Minibinder variants against an anti-sigma factor from Tissierellia

Target anti-sigma factor sequence: MDKIFVKFPSEKKYISTLRLSISSIANTISMDIENIEDLKVSISEVVNLFVDESEFFEISMDVFDDKIEIEVMPDISLLGIQEKEENKFALLILENLVDKVEFRENSVLLVKNKG

Starting minibinder sequence: MLSPEEAARELMRRHGEGIRELFGDRSDTLVLAAAEVAYEVVREGKSPRELAEMALAAAKAEGLSPTHQKIFKILAQAGVLVLEEDIRRRAASQ

Predicted structure:
Amino acid sequence: MDKIFVKFPSEKKYISTLRLSISSIANTISMDIENIEDLKVSISEVVNLFVDESEFFEISMDVFDDKIEIEVMPDISLLGIQEKEENKFALLILENLVDKVEFRENSVLLVKNKG
Amino acid sequence: MLSPEEAARELMRRHGEGIRELFGDRSDTLVLAAAEVAYEVVREGKSPRELAEMALAAAKAEGLSPTHQKIFKILAQAGVLVLEEDIRRRAASQ
Repeated sequence: MDKIFVKFPSEKKYISTLRLSISSIANTISMDIENIEDLKVSISEVVNLFVDESEFFEISMDVFDDKIEIEVMPDISLLGIQEKEENKFALLILENLVDKVEFRENSVLLVKNKG
Repeated sequence: MLSPEEAARELMRRHGEGIRELFGDRSDTLVLAAAEVAYEVVREGKSPRELAEMALAAAKAEGLSPTHQKIFKILAQAGVLVLEEDIRRRAASQ
């Protein structure tokens, strides 16, 4: 299936560009509008976890016929990020909006079915 | 226990940046609405299921999209936690 890589400066102003890109890519597999919005919100929540502390981040998107898998890879470690009180609301959102969220030492994996 | 207005302020103090990103100009109105749902749930001893039902109904009444209805429910759940923490804190201080 198609694989797309993008690298951004870690700045909040590029989150909107990322959301537009994800929306466009999700439309190529006819993802449901509700699922696209869930995914766009989820990607914003992930980037916001590290954006002020990271210099750059990379996005790897694997586009399947029935789902999109997105790996978000900042240039810093995410160890301990799930334990911070200020991140609890974002973590609850992620767990409820996507089909899978997995935190790794240097990345977050999101999986959203097209619906 | 905290009033809905006090709980809304505490939610904004804890999570305001994220709430504003999600709800924009409607943030203050929606946080208060979520705190009012939470307040009624705690005051009347309603179940988690009743909380979810009340939160989704309130979110629909506010015209929120399905995605934002899910977020509103989570916000109302956070409001219940704020109120319950305050009740425990007051009991421990008395």

Nothing here is measured in an experiment: all structures and effects on binding are computational predictions.

1. What happens when I74F puts an aromatic ring in place of an isoleucine on helix 4 of the binder? Result: The candidate ranks far worse than the starting design, which stays as the parent sequence, the one to which the next edit is made. Binder I74 lies against target F89, L92, I93 and N96, a largely hydrophobic patch. Phenylalanine still meets L92, I93 and N96 but loses F89. Both side chains are nonpolar, so the likely difficulty is fitting a larger, rigid ring into this space.

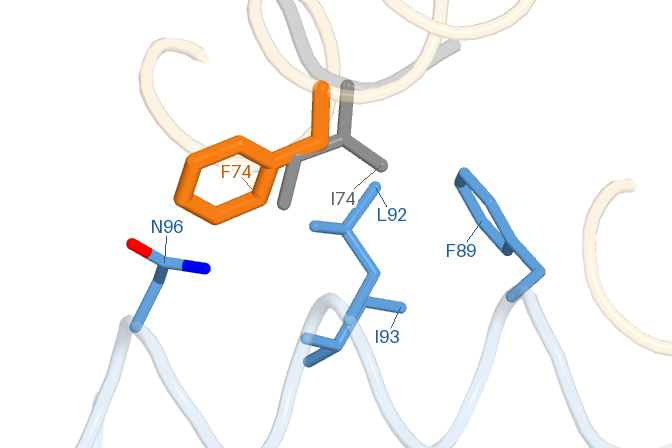
The I74F edit beside target F89, L92, I93 and N96, with the old side chain in gray, the new one in orange and target residues in blue. Only one of the repeated predictions is pictured each time, with dashes for its possible hydrogen bonds; a bond that most other predictions lack is treated as absent in the text.

2. How does the binder respond to P66L, which exchanges a proline on helix 4 for leucine? Result: Its rank is about the same, and the parent sequence is kept. Either residue rests against target E34. Neither can pair with the charge of that glutamate, which may be why trading one nonpolar contact for another matters so little.

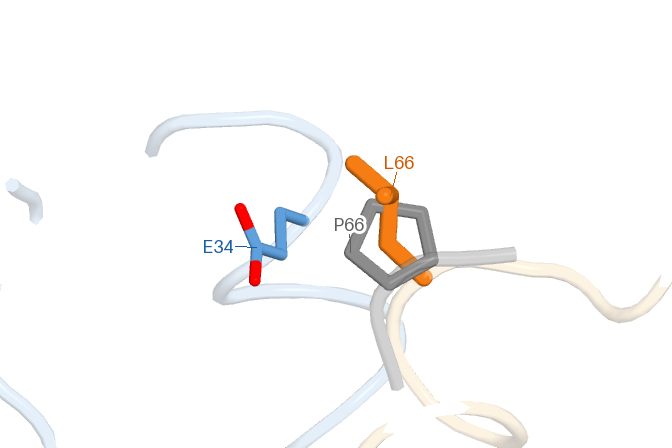
The P66L edit next to target E34.

3. What does K70Y do, replacing a lysine on binder helix 4 with tyrosine? Result: This candidate ranks far worse and is set aside. Binder K70 forms salt bridges with target E34 and D38 and also leans on target L97. Lysine suits such a mixed surface because it carries a positive tip on a flexible hydrocarbon stem. The tyrosine variant cannot be placed reliably, so its contacts are unknown, but losing the charge is a plausible cause.

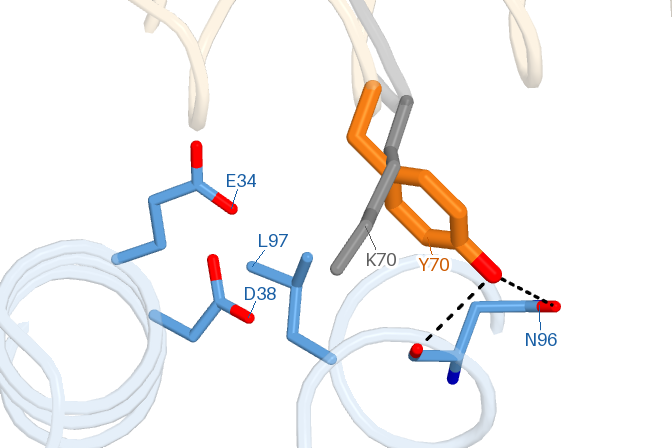
The K70Y edit among target E34, D38, N96 and L97.

4. And if the same binder position takes histidine, as K70H? Result: Again the design ranks far worse than the parent sequence, so K70 stays. The prediction offers no trustworthy arrangement for this variant either. Histidine is shorter than lysine and mostly uncharged at neutral pH, so it probably cannot reproduce the salt bridges to target E34 and D38.

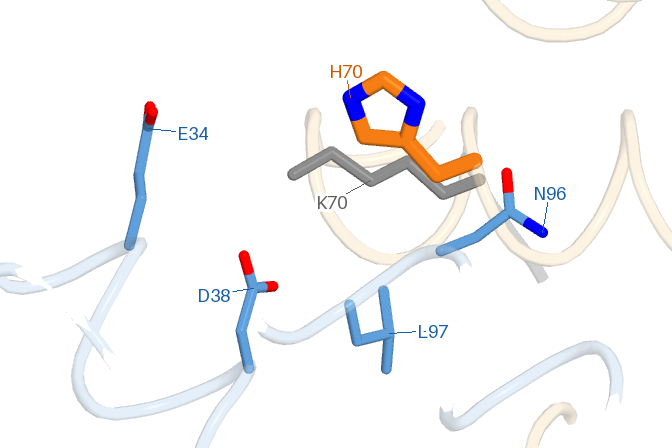
The K70H edit with target E34, D38, N96 and L97.

5. Where does L75W, from leucine to tryptophan on binder helix 4, leave the design? Result: It ranks far worse, and leucine is retained. Both the old and the new side chain touch target F89, so the contacts alone do not explain the drop. One possibility is that the broad indole ring is too bulky for a place that accommodates leucine.

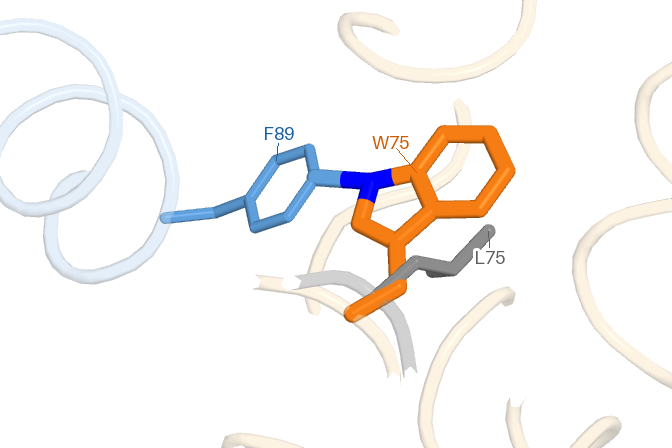
The L75W edit beside target F89.

6. What follows from G18S, which gives a glycine on binder helix 1 a small polar side chain? Result: The candidate ranks better and becomes the parent sequence. Glycine has no consistent contact with the target, whereas serine just grazes target E45, F89 and I93. Such faint contacts are thin grounds for an explanation. Serine may fill a little empty space, or it may steady the helix by limiting the backbone freedom that glycine allows.

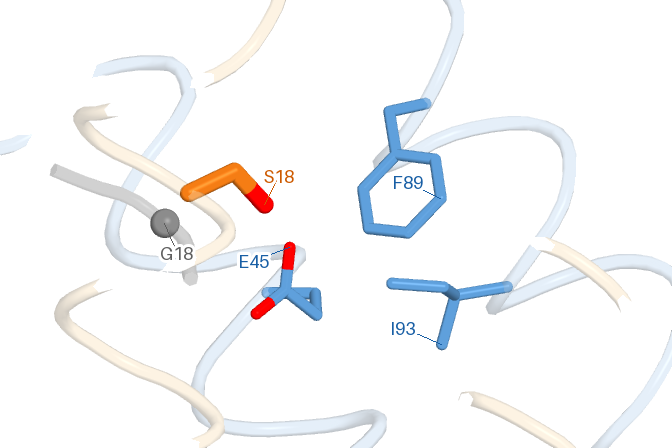
The G18S edit near target E45, F89 and I93.

7. With S18 in place, what is the effect of reversing a charge on binder helix 1 through E21R? Result: The design ranks better, and R21 joins S18 in the parent sequence. The old glutamate makes a salt bridge with target K12 and a hydrogen bond to target N48. Arginine pairs instead with target E45 while lying against N48. The target offers both signs of charge here, and E45 appears to be the more useful partner, perhaps because binder E17 already pairs with K12.

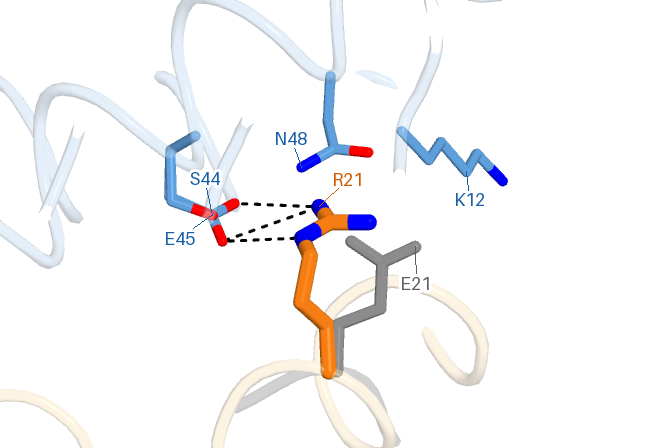
The E21R edit with target K12, S44, E45 and N48.

8. What about L22K, which turns the neighboring binder leucine into lysine? Result: This edit ranks far worse and is not carried forward. Leucine sits against target E45, F89 and I93. Lysine touches target V41, E45 and I93 and forms a salt bridge with E45, but it gives up F89. Elsewhere, binder I19 gains contact with target F89, while binder I71 loses target L97. The new ion pair probably fails to repay the cost of drawing a charge out of water into largely nonpolar surroundings.

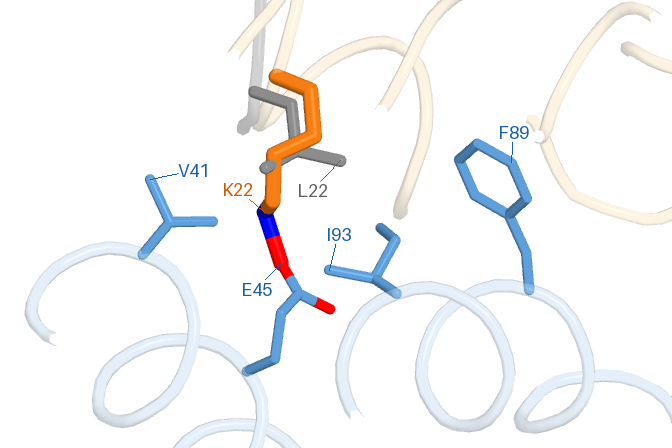
The L22K edit among target V41, E45, F89 and I93.

9. How does tyrosine fare on binder helix 4 in the edit L75Y? Result: The candidate ranks worse, leaving the parent sequence unchanged. Tyrosine keeps the contact that leucine has with target F89, and binder A78 now reaches that residue too. However, binder L22 loses target F89 and I93, and binder I71 also parts from F89. Taken with L75W, this suggests that a large aromatic residue here fits poorly into the packing around F89, even while touching it.

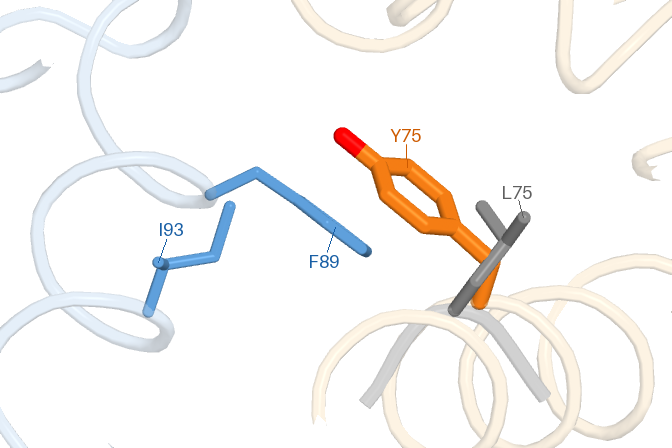
The L75Y edit beside target F89 and I93.

10. Suppose R21L replaces the arginine on binder helix 1 with leucine: what then? Result: It ranks worse, so arginine remains. Leucine lies against target S44, E45 and N48 but cannot form the salt bridge with E45. Binder I19 also picks up target F89, and binder I71 picks up target I93. The added packing apparently counts for less than the charge pairing that is lost.

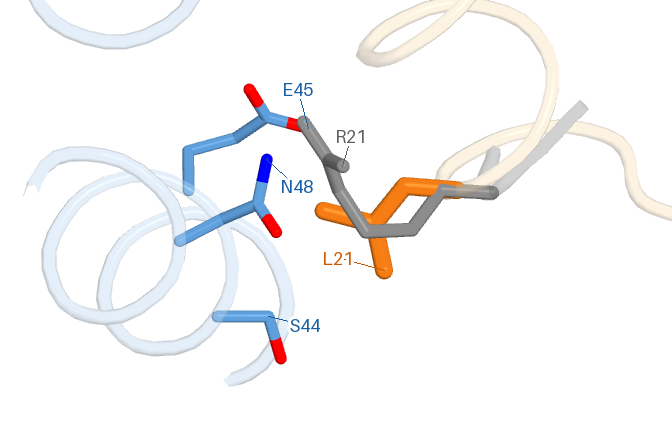
The R21L edit with target S44, E45 and N48.

11. What comes of I71L, which moves the branch point of a side chain on binder helix 4? Result: The design ranks worse than the parent sequence, which keeps I71. Isoleucine contacts target F89 and L97, whereas leucine contacts V41, I93 and L97. Alongside that shift, binder I19 gains target F89 and binder T67 loses target V41. Since the two isomers are alike in size and hydrophobicity, side-chain shape is the likely distinction.

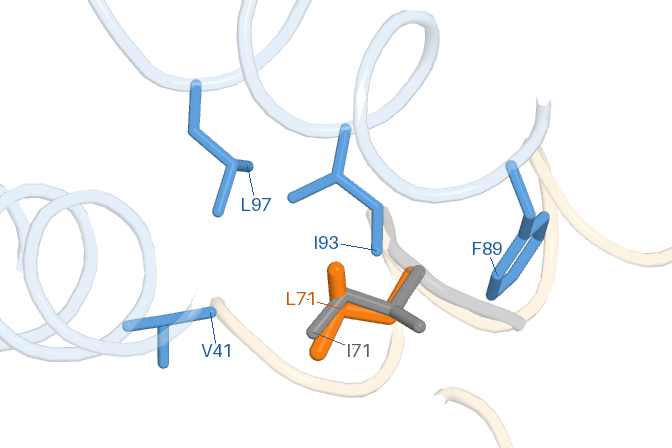
The I71L edit among target V41, F89, I93 and L97.

12. How does R21M, placing a flexible methionine on binder helix 1, compare with the parent sequence? Result: It ranks worse and is dropped. Like leucine at this position, methionine meets target S44, E45 and N48 without a salt bridge. Binder L22 also loses its contact with target I93. Length and flexibility do not seem to substitute for the positive charge of arginine.

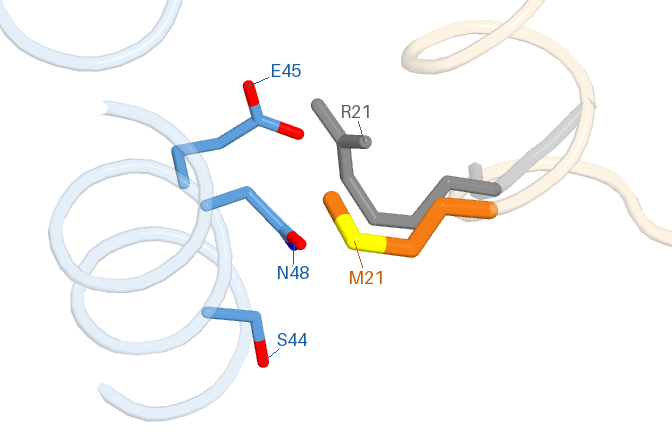
The R21M edit next to target S44, E45 and N48.

13. What if that binder position carries an aromatic ring, through R21Y? Result: This candidate ranks far worse, and R21 is kept. Tyrosine touches only target S44, giving up both the salt bridge with E45 and the contact with N48. Leucine and methionine at least stay against those residues, which may explain why they cost less than the stiff ring does.

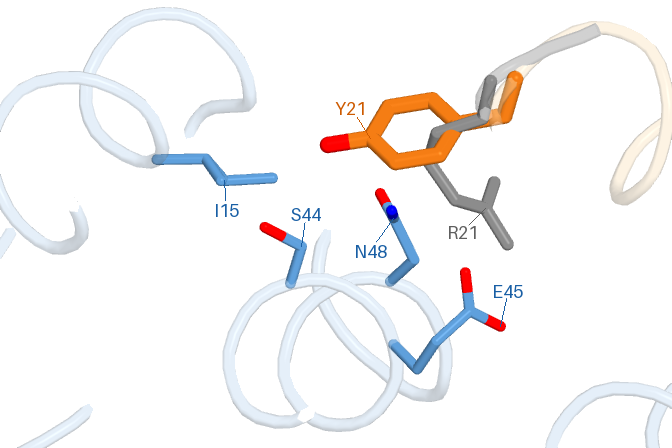
The R21Y edit with target I15, S44, E45 and N48.

14. Where does P66V, from proline to valine on binder helix 4, place the candidate? Result: It ranks about level with the parent sequence, and proline stays. Valine rests on target E34 just as proline does. With leucine giving a similar outcome earlier, this position appears tolerant, at least among the nonpolar residues tried.

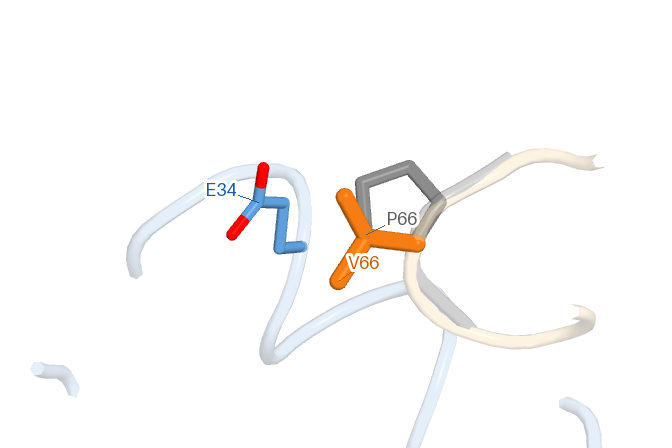
The P66V edit beside target E34.

15. What happens when I74A trims an isoleucine on binder helix 4 to a methyl group? Result: The candidate ranks better, and A74 is carried forward with S18 and R21. Alanine still contacts target F89, L92 and I93, although it no longer reaches N96. On binder helix 1, R14 gains a salt bridge with target E85, H15 meets target E86, and S18 settles against target F89. In exchange, binder L22, T67 and I71 lose target I93, V41 and F89, respectively. A smaller residue may let the binder seat itself differently on the target, an interpretation that also fits the large penalty for phenylalanine here.

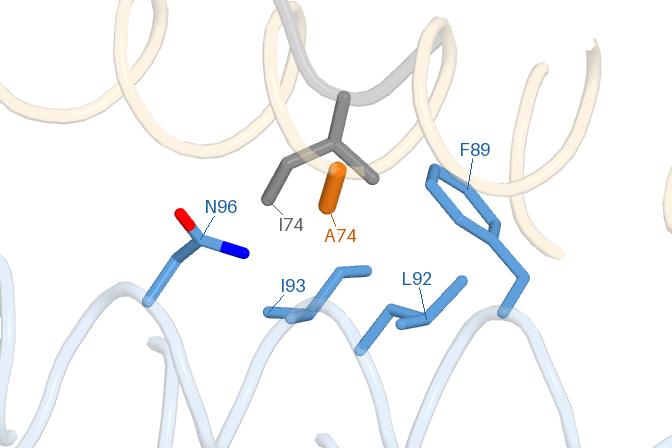
The I74A edit among target F89, L92, I93 and N96.

16. How does the design respond to K70R, an exchange of one positive residue for another on binder helix 4? Result: The rank is essentially unchanged, and the parent sequence keeps lysine. Binder K70 pairs with target E34 and D38 and touches L97, but it also lies near the like charge of target K112. Arginine retains D38 and L97 while losing both the E34 salt bridge and the close approach to K112. Binder T67 also gains packing against target D38. These changes may roughly cancel, with the preserved charge setting arginine apart from tyrosine and histidine.

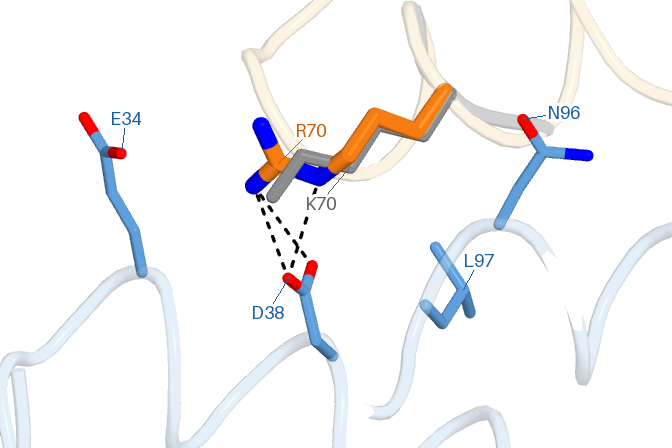
The K70R edit with target E34, D38, N96 and L97.

The best design overall is candidate 15, which combines G18S, E21R and I74A. It ranks far better than the starting design, and its interface is predicted with confidence.

Final minibinder sequence: MLSPEEAARELMRRHGESIRRLFGDRSDTLVLAAAEVAYEVVREGKSPRELAEMALAAAKAEGLSPTHQKIFKALAQAGVLVLEEDIRRRAASQ

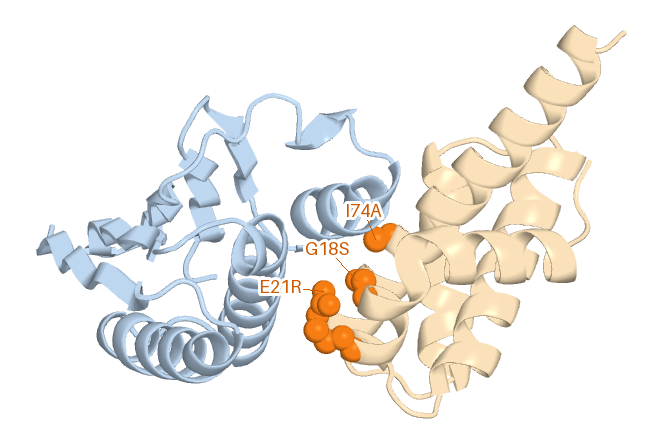
The whole final complex, with the target in pale blue, the binder in pale orange and the side chains from G18S, E21R and I74A as orange spheres.

What, then, does this target want from a binder? The predictions favor closely fitted side chains from helices 1 and 4 over the hydrophobic patch of target F89, L92, I93 and L97. Binder H15, S18, I19, L22, A74 and L75 gather around F89, while binder I71 covers I93 and L97. Among the residues compared, the preferences are serine at 18, alanine at 74, leucine at 22 and 75, and isoleucine at 71.

Around that patch, the predictions favor positive binder residues facing acidic target residues: arginine at 21 for E45, and lysine or arginine at 70 for D38. Binder R14 and E17 add modelled salt bridges to target E85 and K12, binder T67 hydrogen bonds to target D38, and binder K73 and Q77 do so to target N96, although no edit tests these positions. Binder position 66 accepts proline, leucine or valine about equally. For predicted binding, the things to avoid in the binder are large aromatic rings at 74 and 75, lysine at 22, and loss of the positive charge at 21 or 70.